The target is ABR011Wp from Eremothecium, or possibly one domain of that protein.

Target sequence: MNSRMPEAPPPPRSACQMERALLQLVVEDDAKALVFVLGQDARRYFEEELPASPFEFPSPQAVANSRQNVGVMFLDKLQYLYMYLTKLEVDEAPEYRTLVVYGLEQLLGAGGELDADQVRLASLIYNTAFRVRVRHGAAVRFVAHGAPHAQLQQLEAHWRLFT

Starting minibinder sequence: MKSREERVRIIKKILKRLSRAFGVKFVLNVGDDDDFSVEVVDDDDSDDLKVLEKVLLKLLSKGDDGFDKFFKKLFNN

Computed backbone of the complex, before any changes:
């Protein structure tokens, strides 16, 4: 029998990290940024829950709209993300100086220990994103939706170092 | 706007990577005067693969300016 309702848990780390990432984009004046919002849960958070933040931030779409240099893409398939990252890598003069990838674990279906295919696909995404960073000087940041995934954090750190 | 040769180079690299990553096979035809086609070779006639064909053809035909607008419109609403 439940004796009391527990206090609502703090928002997921990705929620706090995404708000922080958006705040940084708002204060940076002139660099173009692209935010990939991956999967339906991340999209719902981005469109519905983030504007209700007690920090009174503008909604992410309002930020993107008011700051013409911040774009948002809602992607539901890894194929589209990988295709676009590859395009950014091979482009000779890409326009974005900052890439934020929000919710990669959602498209990977990462919940428990990663299987070999999840590791392979995550590695392709991280490597390609960090090649964009190396080749074009872009800042690249991955933000989880929900609880951080330890194996994904390790893969991200690996590819950031060795790309 | 990127040259025709550069657009073809970009597409070929994208197709190679998508094939390796997802096991999808493509047929790319590059003819004269913007006679392009990109087709996914798959027995499974899924809507996702048809969308992918359209996205790739748009990149090949329009370059960055038309492609980014098309891409955002396709996925943001």
């Amino acid at each position: 029998m439940n004796s009391r309702m527990p206090e609502a848990p703090p928002p997921p780390r990705s929620a706090c990290q995404m708000e922080r990432a958006l705040l940084q984009l708002v204060v940076e004046d002139d660099a173009k940024a692209l935010v990939f919002v991956l999967g339906q849960d991340a999209r719902r958070y981005f469109e519905e829950e983030l504007p209700a933040s007690p920090f009174e931030f503008p909604s992410p779409q309002a930020v993107a709209n008011s700051r013409q240099n911040v774009g948002v893409m809602f992607l539901d398939k890894l194929q589209y993300l990988y295709m676009y990252l590859t395009k950014l890598e091979v482009d000779e003069a890409p326009e974005y100086r900052t890439l934020v990838v929000y919710g990669l674990e959602q498209l990977l279906g990462a919940g428990g220990e990663l299987d070999a295919d999840q590791v392979r696909l995550a590695s392709l995404i991280y490597n390609t994103a960090f090649r964009v960073r190396v080749r074009h000087g872009a800042a690249v940041r991955f933000v989880a939706h929900g609880a951080p995934h330890a194996q994904l954090q390790q893969l991200e750190a690996h590819w950031r170092l060795f790309t | 706007m990127k040259s025709r040769e550069e657009r073809v180079r970009i597409i070929k690299k994208i197709l190679k990577r998508l094939s390796r990553a997802f096991g999808v096979k493509f047929v790319l035809n590059v003819g004269d005067d913007d006679d392009f086609s990109v087709e996914v070779v798959d027995d499974d006639d899924s809507d996702d693969l048809k969308v992918l064909e359209k996205v790739l053809l748009k990149l090949l035909s329009k370059g960055d300016d038309g492609f980014d607008k098309f891409f955002k419109k396709l996925f943001n609403n």

All structures and binding outcomes described here are computed rather than measured.

The first mutant carries Glu6→Ser in the binder's first helix, and its predicted affinity is essentially unchanged. Glu6 lies near another acid, the target's Glu92, which serine only grazes. Removing this like-charge pairing brings no evident benefit, so the starting design remains the parent, the best design so far and the basis of the next mutant.

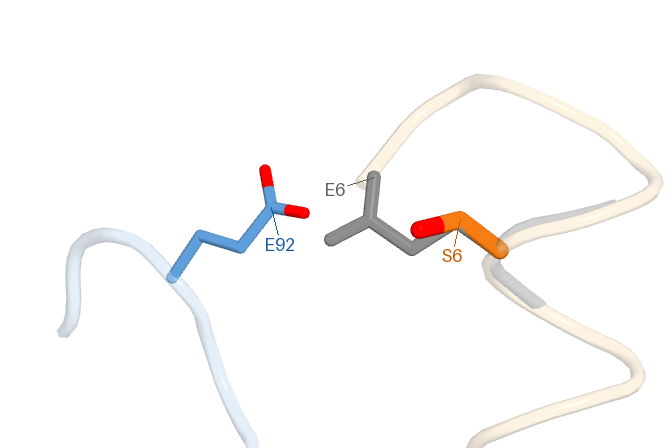
Glu6→Ser beside target Glu92, with the old side chain in gray, the new one in orange and the target in blue. These views use one predicted model apiece and draw its polar contacts as dashes; the discussion ignores those that don't recur across predictions.

Leu52→Phe, in the second helix, gives a much poorer predicted binder. Leucine rests against the target's Tyr80, whereas the mutant cannot be placed reliably on the target. A rigid aromatic ring may be too bulky for this space.

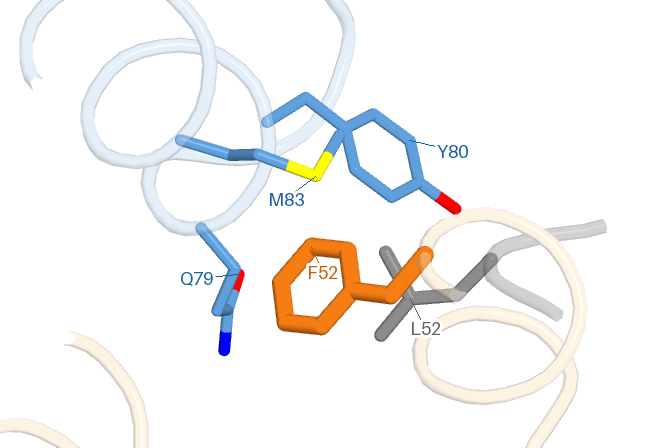
Leu52→Phe with target Gln79, Tyr80 and Met83.

With Phe22→Met in the first helix, predicted affinity is lower. The phenyl ring touches the target's Leu78, Gln79, Tyr82 and Leu121, and methionine retains only Gln79. A narrow, flexible chain apparently cannot cover this largely hydrophobic patch as the ring does.

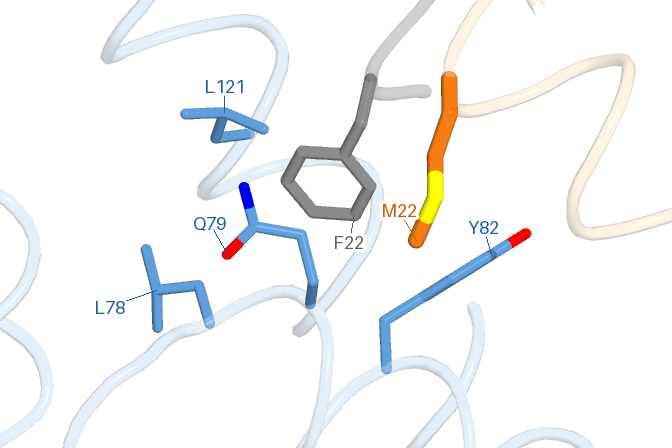
Phe22→Met with target Leu78, Gln79, Tyr82 and Leu121.

Asp68→Met, in the third helix, is computed to be unfavorable. Aspartate forms a hydrogen bond with the target's Tyr84 and a salt bridge with its Lys87, although target Glu95 is also close. Methionine exchanges these interactions for contact with target Met73, which seems inadequate compensation.

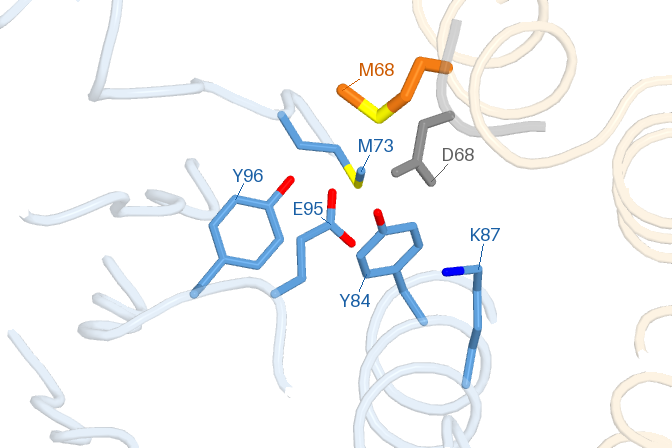
Asp68→Met with target Met73, Tyr84, Lys87, Glu95 and Tyr96.

Asp68→Tyr at the same position ranks far lower than the parent. Tyrosine also reaches the target's Met73 and gives up the polar bonds, while binder Phe22 loses touch with target Leu78 and Leu121. Together, the two substitutions suggest that a small polar side chain suits this site better than a large, uncharged one.

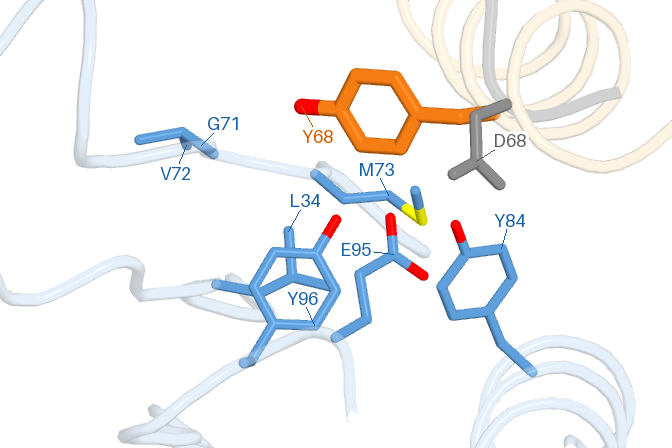
Asp68→Tyr with target Met73, Tyr84, Glu95 and Tyr96.

The modelled interaction gets much weaker with Asp48→Asn in the second helix. Aspartate lies against the target's Lys77, forms a salt bridge with it, and shares a backbone-mediated hydrogen bond with target Tyr80. Asparagine is similar in size but neutral, so the lost charge is a plausible cause, though the mutant's placement is too uncertain to confirm it.

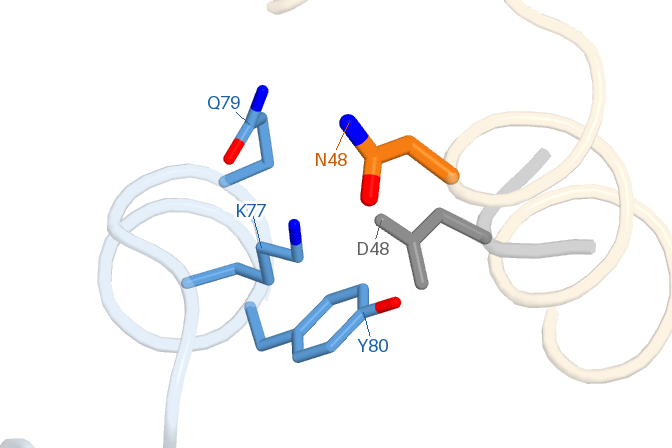
Asp48→Asn with target Lys77, Gln79 and Tyr80.

Lys72→Gln, in the third helix, gives a much better predicted binder. Both side chains contact the target's Met73, and the only addition is that binder Asp68 settles against target Tyr84. A neutral amide may be easier to accommodate beside methionine than a positive charge, but the contacts do not explain so large a gain. This mutant becomes the parent.

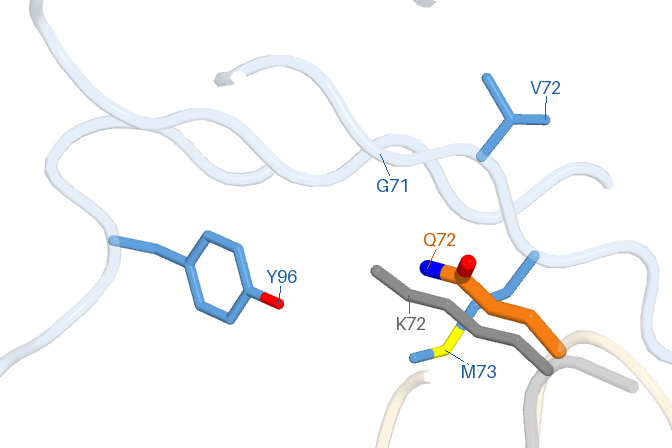
Lys72→Gln with target Gly71, Val72, Met73 and Tyr96.

On this new parent, Arg17→Leu in the first helix makes predicted affinity far lower. Arginine lies along the target's Tyr82 and Thr86 and pairs with its Glu89, despite the nearby positive charge of target Arg131. The mutant has no dependable modelled position, perhaps because leucine offers neither the reach nor the charge for that salt bridge.

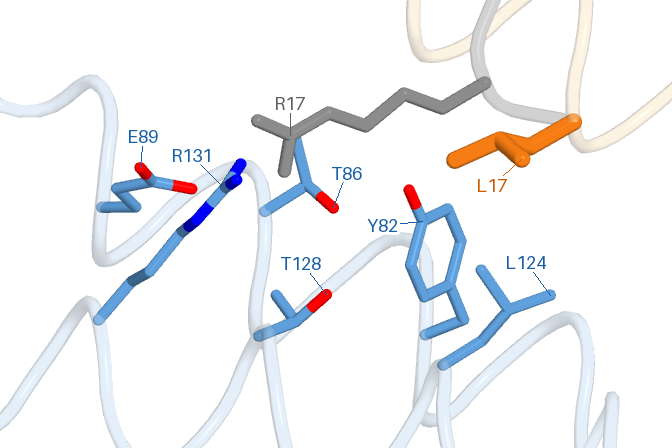
Arg17→Leu with target Tyr82, Thr86, Glu89 and Arg131.

Val55→Met, in the second helix, is computed to be strongly unfavorable. Valine contacts the target's Met83, and methionine extends to target Tyr80 as well. Meanwhile, binder Ile14 loses target Met83 and binder Leu18 loses target Gln79. The longer chain may crowd the first helix, so an added contact need not mean a better fit.

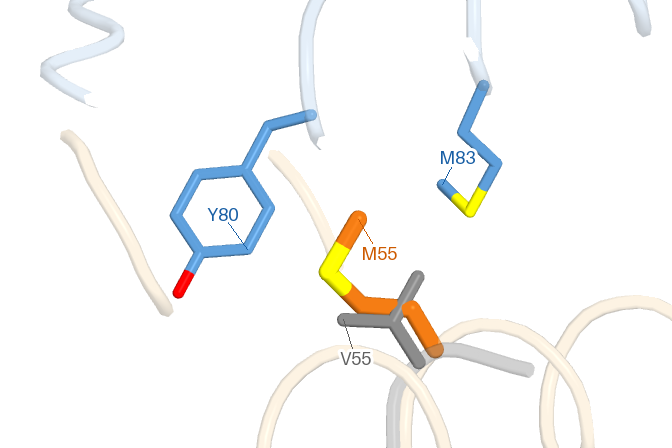
Val55→Met with target Tyr80 and Met83.

The mutant with Ile10→Glu in the first helix ranks far lower. Isoleucine makes a hydrophobic contact with the target's Val90, and without it the binding arrangement is uncertain. Glutamate is probably a poor partner for valine, especially with the target's acidic Asp91 next door.

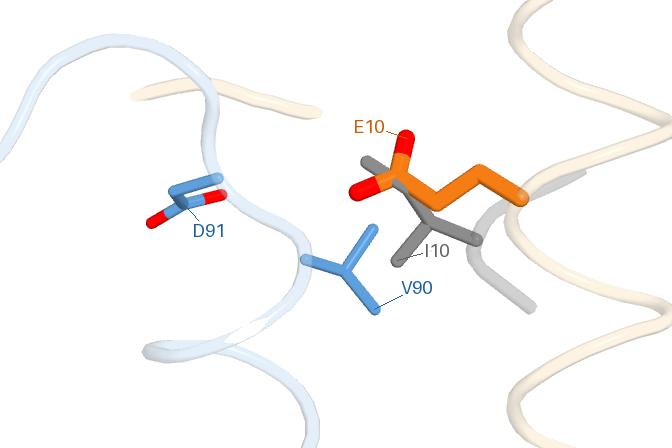
Ile10→Glu with target Val90 and Asp91.

Phe22→Met, now combined with Gln72, yields a much poorer predicted binder than the parent. This time no reliable complex emerges. The result again suggests that the ring's broad contact with the target's Leu78, Gln79, Tyr82 and Leu121 helps anchor the first helix.

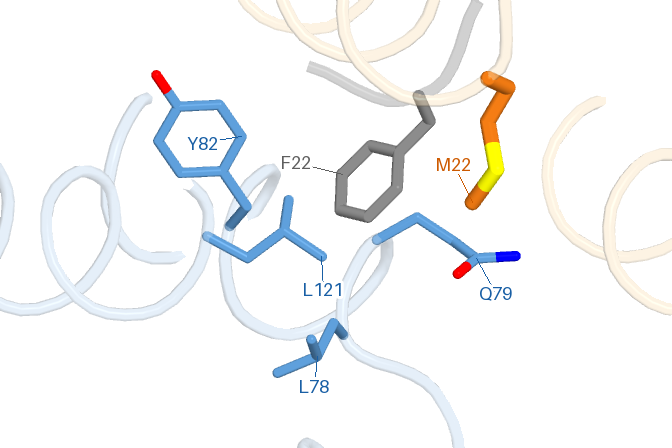
Phe22→Met, with the mutant overlaid on the parent's pose, beside target Leu78, Gln79, Tyr82 and Leu121.

Val51→Leu, in the second helix, leaves the modelled interaction about as strong as before. Either side chain rests on the target's Tyr80, and the backbone-mediated hydrogen bond to that tyrosine shifts from binder Asp48 to binder Leu52. The position seems to tolerate a little more aliphatic bulk without profiting from it, and the parent keeps valine.

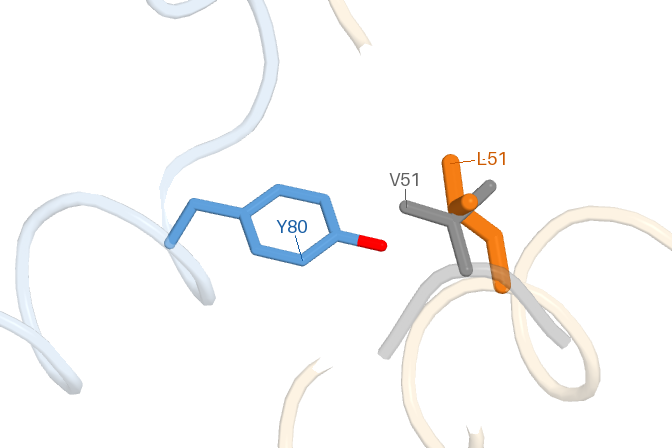
Val51→Leu with target Tyr80.

When Asp48→Asn is made alongside Gln72, predicted affinity is far lower. The parent's aspartate pairs with the target's Lys77, while the asparagine mutant once more lacks a trustworthy placement. The same result in both backgrounds supports a preference for an acid here.

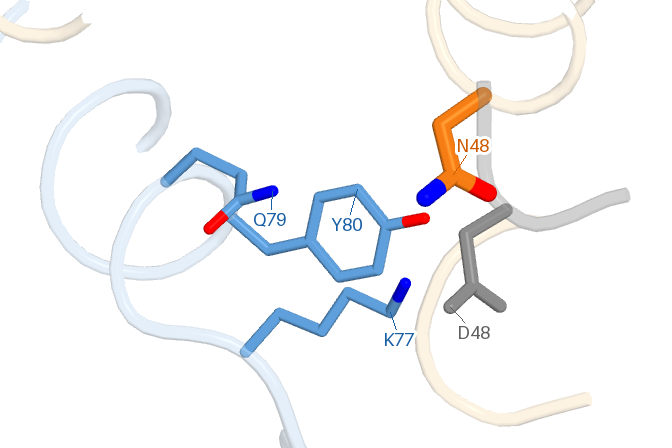
Asp48→Asn with target Lys77, Gln79 and Tyr80.

Phe75→Tyr, near the end of the third helix, is computed to be highly unfavorable. Phenylalanine sits against the target's Leu75 and Tyr80, with a backbone-mediated hydrogen bond to its Arg43. Tyrosine only brushes target Arg43, Phe74, Leu75 and Asp76, and binder Asn76 also loses its bond to Arg43. The added hydroxyl may keep the ring from seating properly.

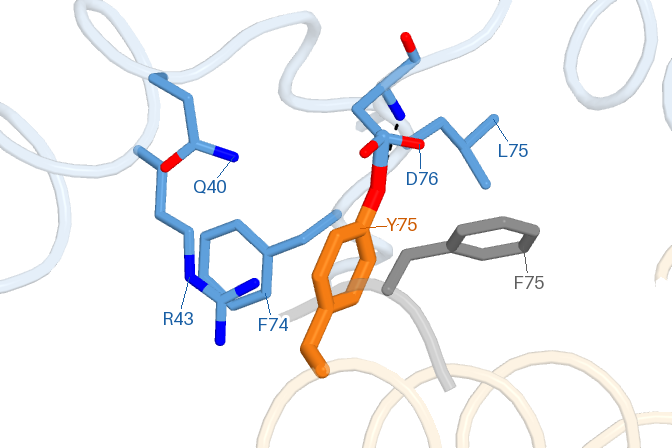
Phe75→Tyr, with the parent overlaid on the mutant's pose, beside target Arg43, Phe74, Leu75 and Asp76.

Ile14→Phe, in the first helix, makes the modelled interaction much weaker. Isoleucine fits against the target's Met83, Thr86 and Lys87, all on one helix. The mutant's position cannot be predicted with confidence, and a likely explanation is that the larger ring prevents the two helices from lying close together.

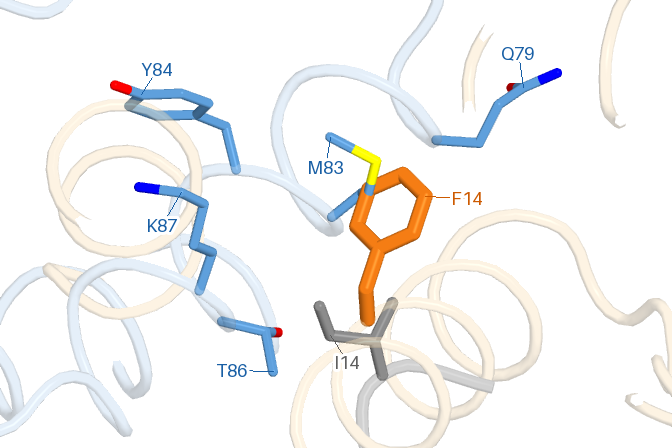
Ile14→Phe, with the mutant overlaid on the parent's pose, beside target Met83, Thr86 and Lys87.

With Phe67→Trp in the third helix, the design ranks far lower. Both rings contact the target's Tyr84 and Lys87, but the surroundings change. Binder Asp64 loses its salt bridge to target Lys87, binder Asp68 no longer rests on target Tyr84, and binder Leu18 leaves target Met83. The larger indole appears to disturb its neighbors without finding new partners.

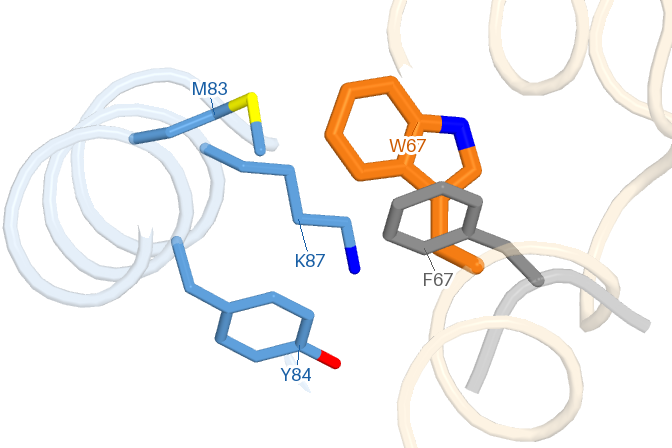
Phe67→Trp with target Met83, Tyr84 and Lys87.

For Phe75→Val, predicted affinity is higher. Valine keeps the contact with the target's Tyr80 but gives up those with its Leu75 and Arg43. Binder Phe71 now reaches target Tyr80, binder Leu52 reaches target Met83, and binder Gln72 hydrogen-bonds to the backbone of target Phe74, although a few contacts elsewhere are lost. Taken with the tyrosine result, this suggests that a small nonpolar residue lets the third helix settle more favorably. The mutant, carrying Gln72 and Val75, becomes the parent.

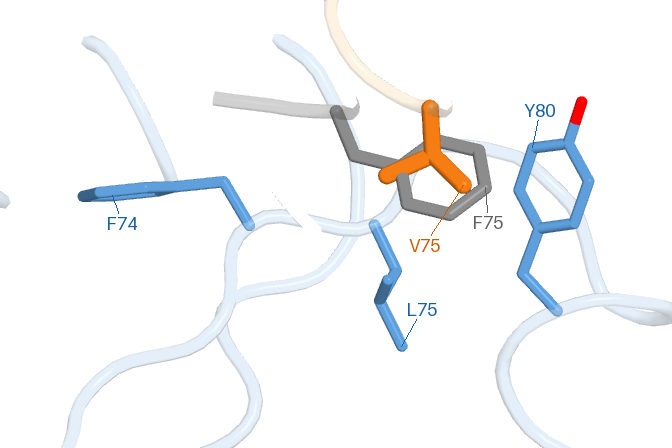
Phe75→Val, with the parent overlaid on the mutant's pose, beside target Phe74, Leu75 and Tyr80.

Leu18→Val, in the first helix, gives a poorer predicted binder. Both residues touch the target's Met83, and binder Ile14 and Arg17 even gain contacts, so the contacts do not account for the decline. Valine may fill the space less completely, and its β-branched side chain is generally less suited to a helix.

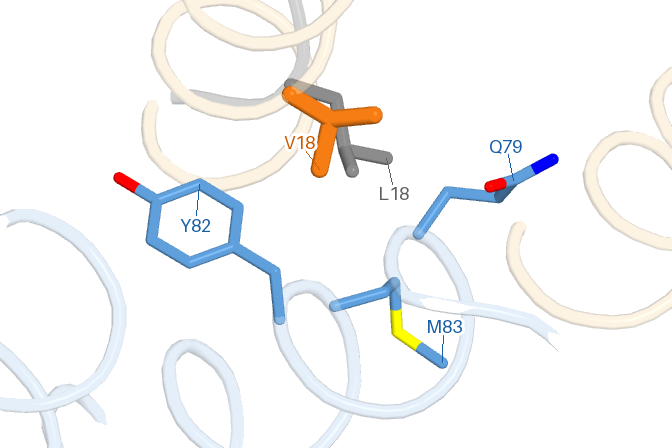
Leu18→Val with target Gln79, Tyr82 and Met83.

The best design overall therefore carries Lys72→Gln and Phe75→Val. It ranks far higher than the starting design, and its interface is predicted with confidence.

Final sequence: MKSREERVRIIKKILKRLSRAFGVKFVLNVGDDDDFSVEVVDDDDSDDLKVLEKVLLKLLSKGDDGFDKFFQKLVNN

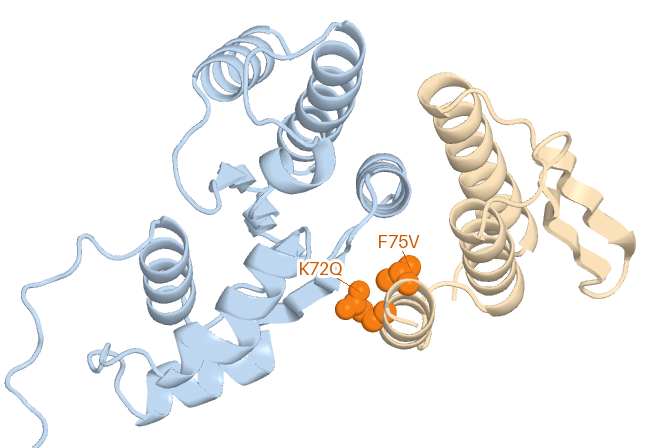
The final complex, with the target in pale blue, the binder in pale orange and the side chains that differ from the start as orange spheres.

The predictions favor a binder that covers the target helix running from Leu78 to Val90 with closely fitted hydrophobic side chains. On the binder's first helix, Ile10 meets target Val90, Ile14 meets Thr86 and Lys87, Leu18 meets Met83, and the ring of Phe22 spans Leu78, Gln79, Tyr82 and Leu121. On the second, the aliphatic Val51 and Leu52 cover target Tyr80. On the third, Phe67 and Phe71 lie against target Tyr84, with Phe71 also reaching Met73, Leu75, Tyr80 and Met83, though it was never varied.

Around this core, the predictions favor binder Arg17 opposite target Glu89, Asp48 beside target Lys77 and Tyr80, and Asp68 within hydrogen-bonding reach of target Tyr84 and Tyr96. They also prefer neutral glutamine at binder position 72, next to target Met73 and Phe74, and compact valine at 75. Serine at 6 and leucine at 51 make little difference. The changes they disfavor are extra bulk at binder positions 14, 52, 55, 67 and 75, loss of the ring at 22, a shorter side chain at 18, an acid at 10, and uncharged replacements at 17, 48 and 68.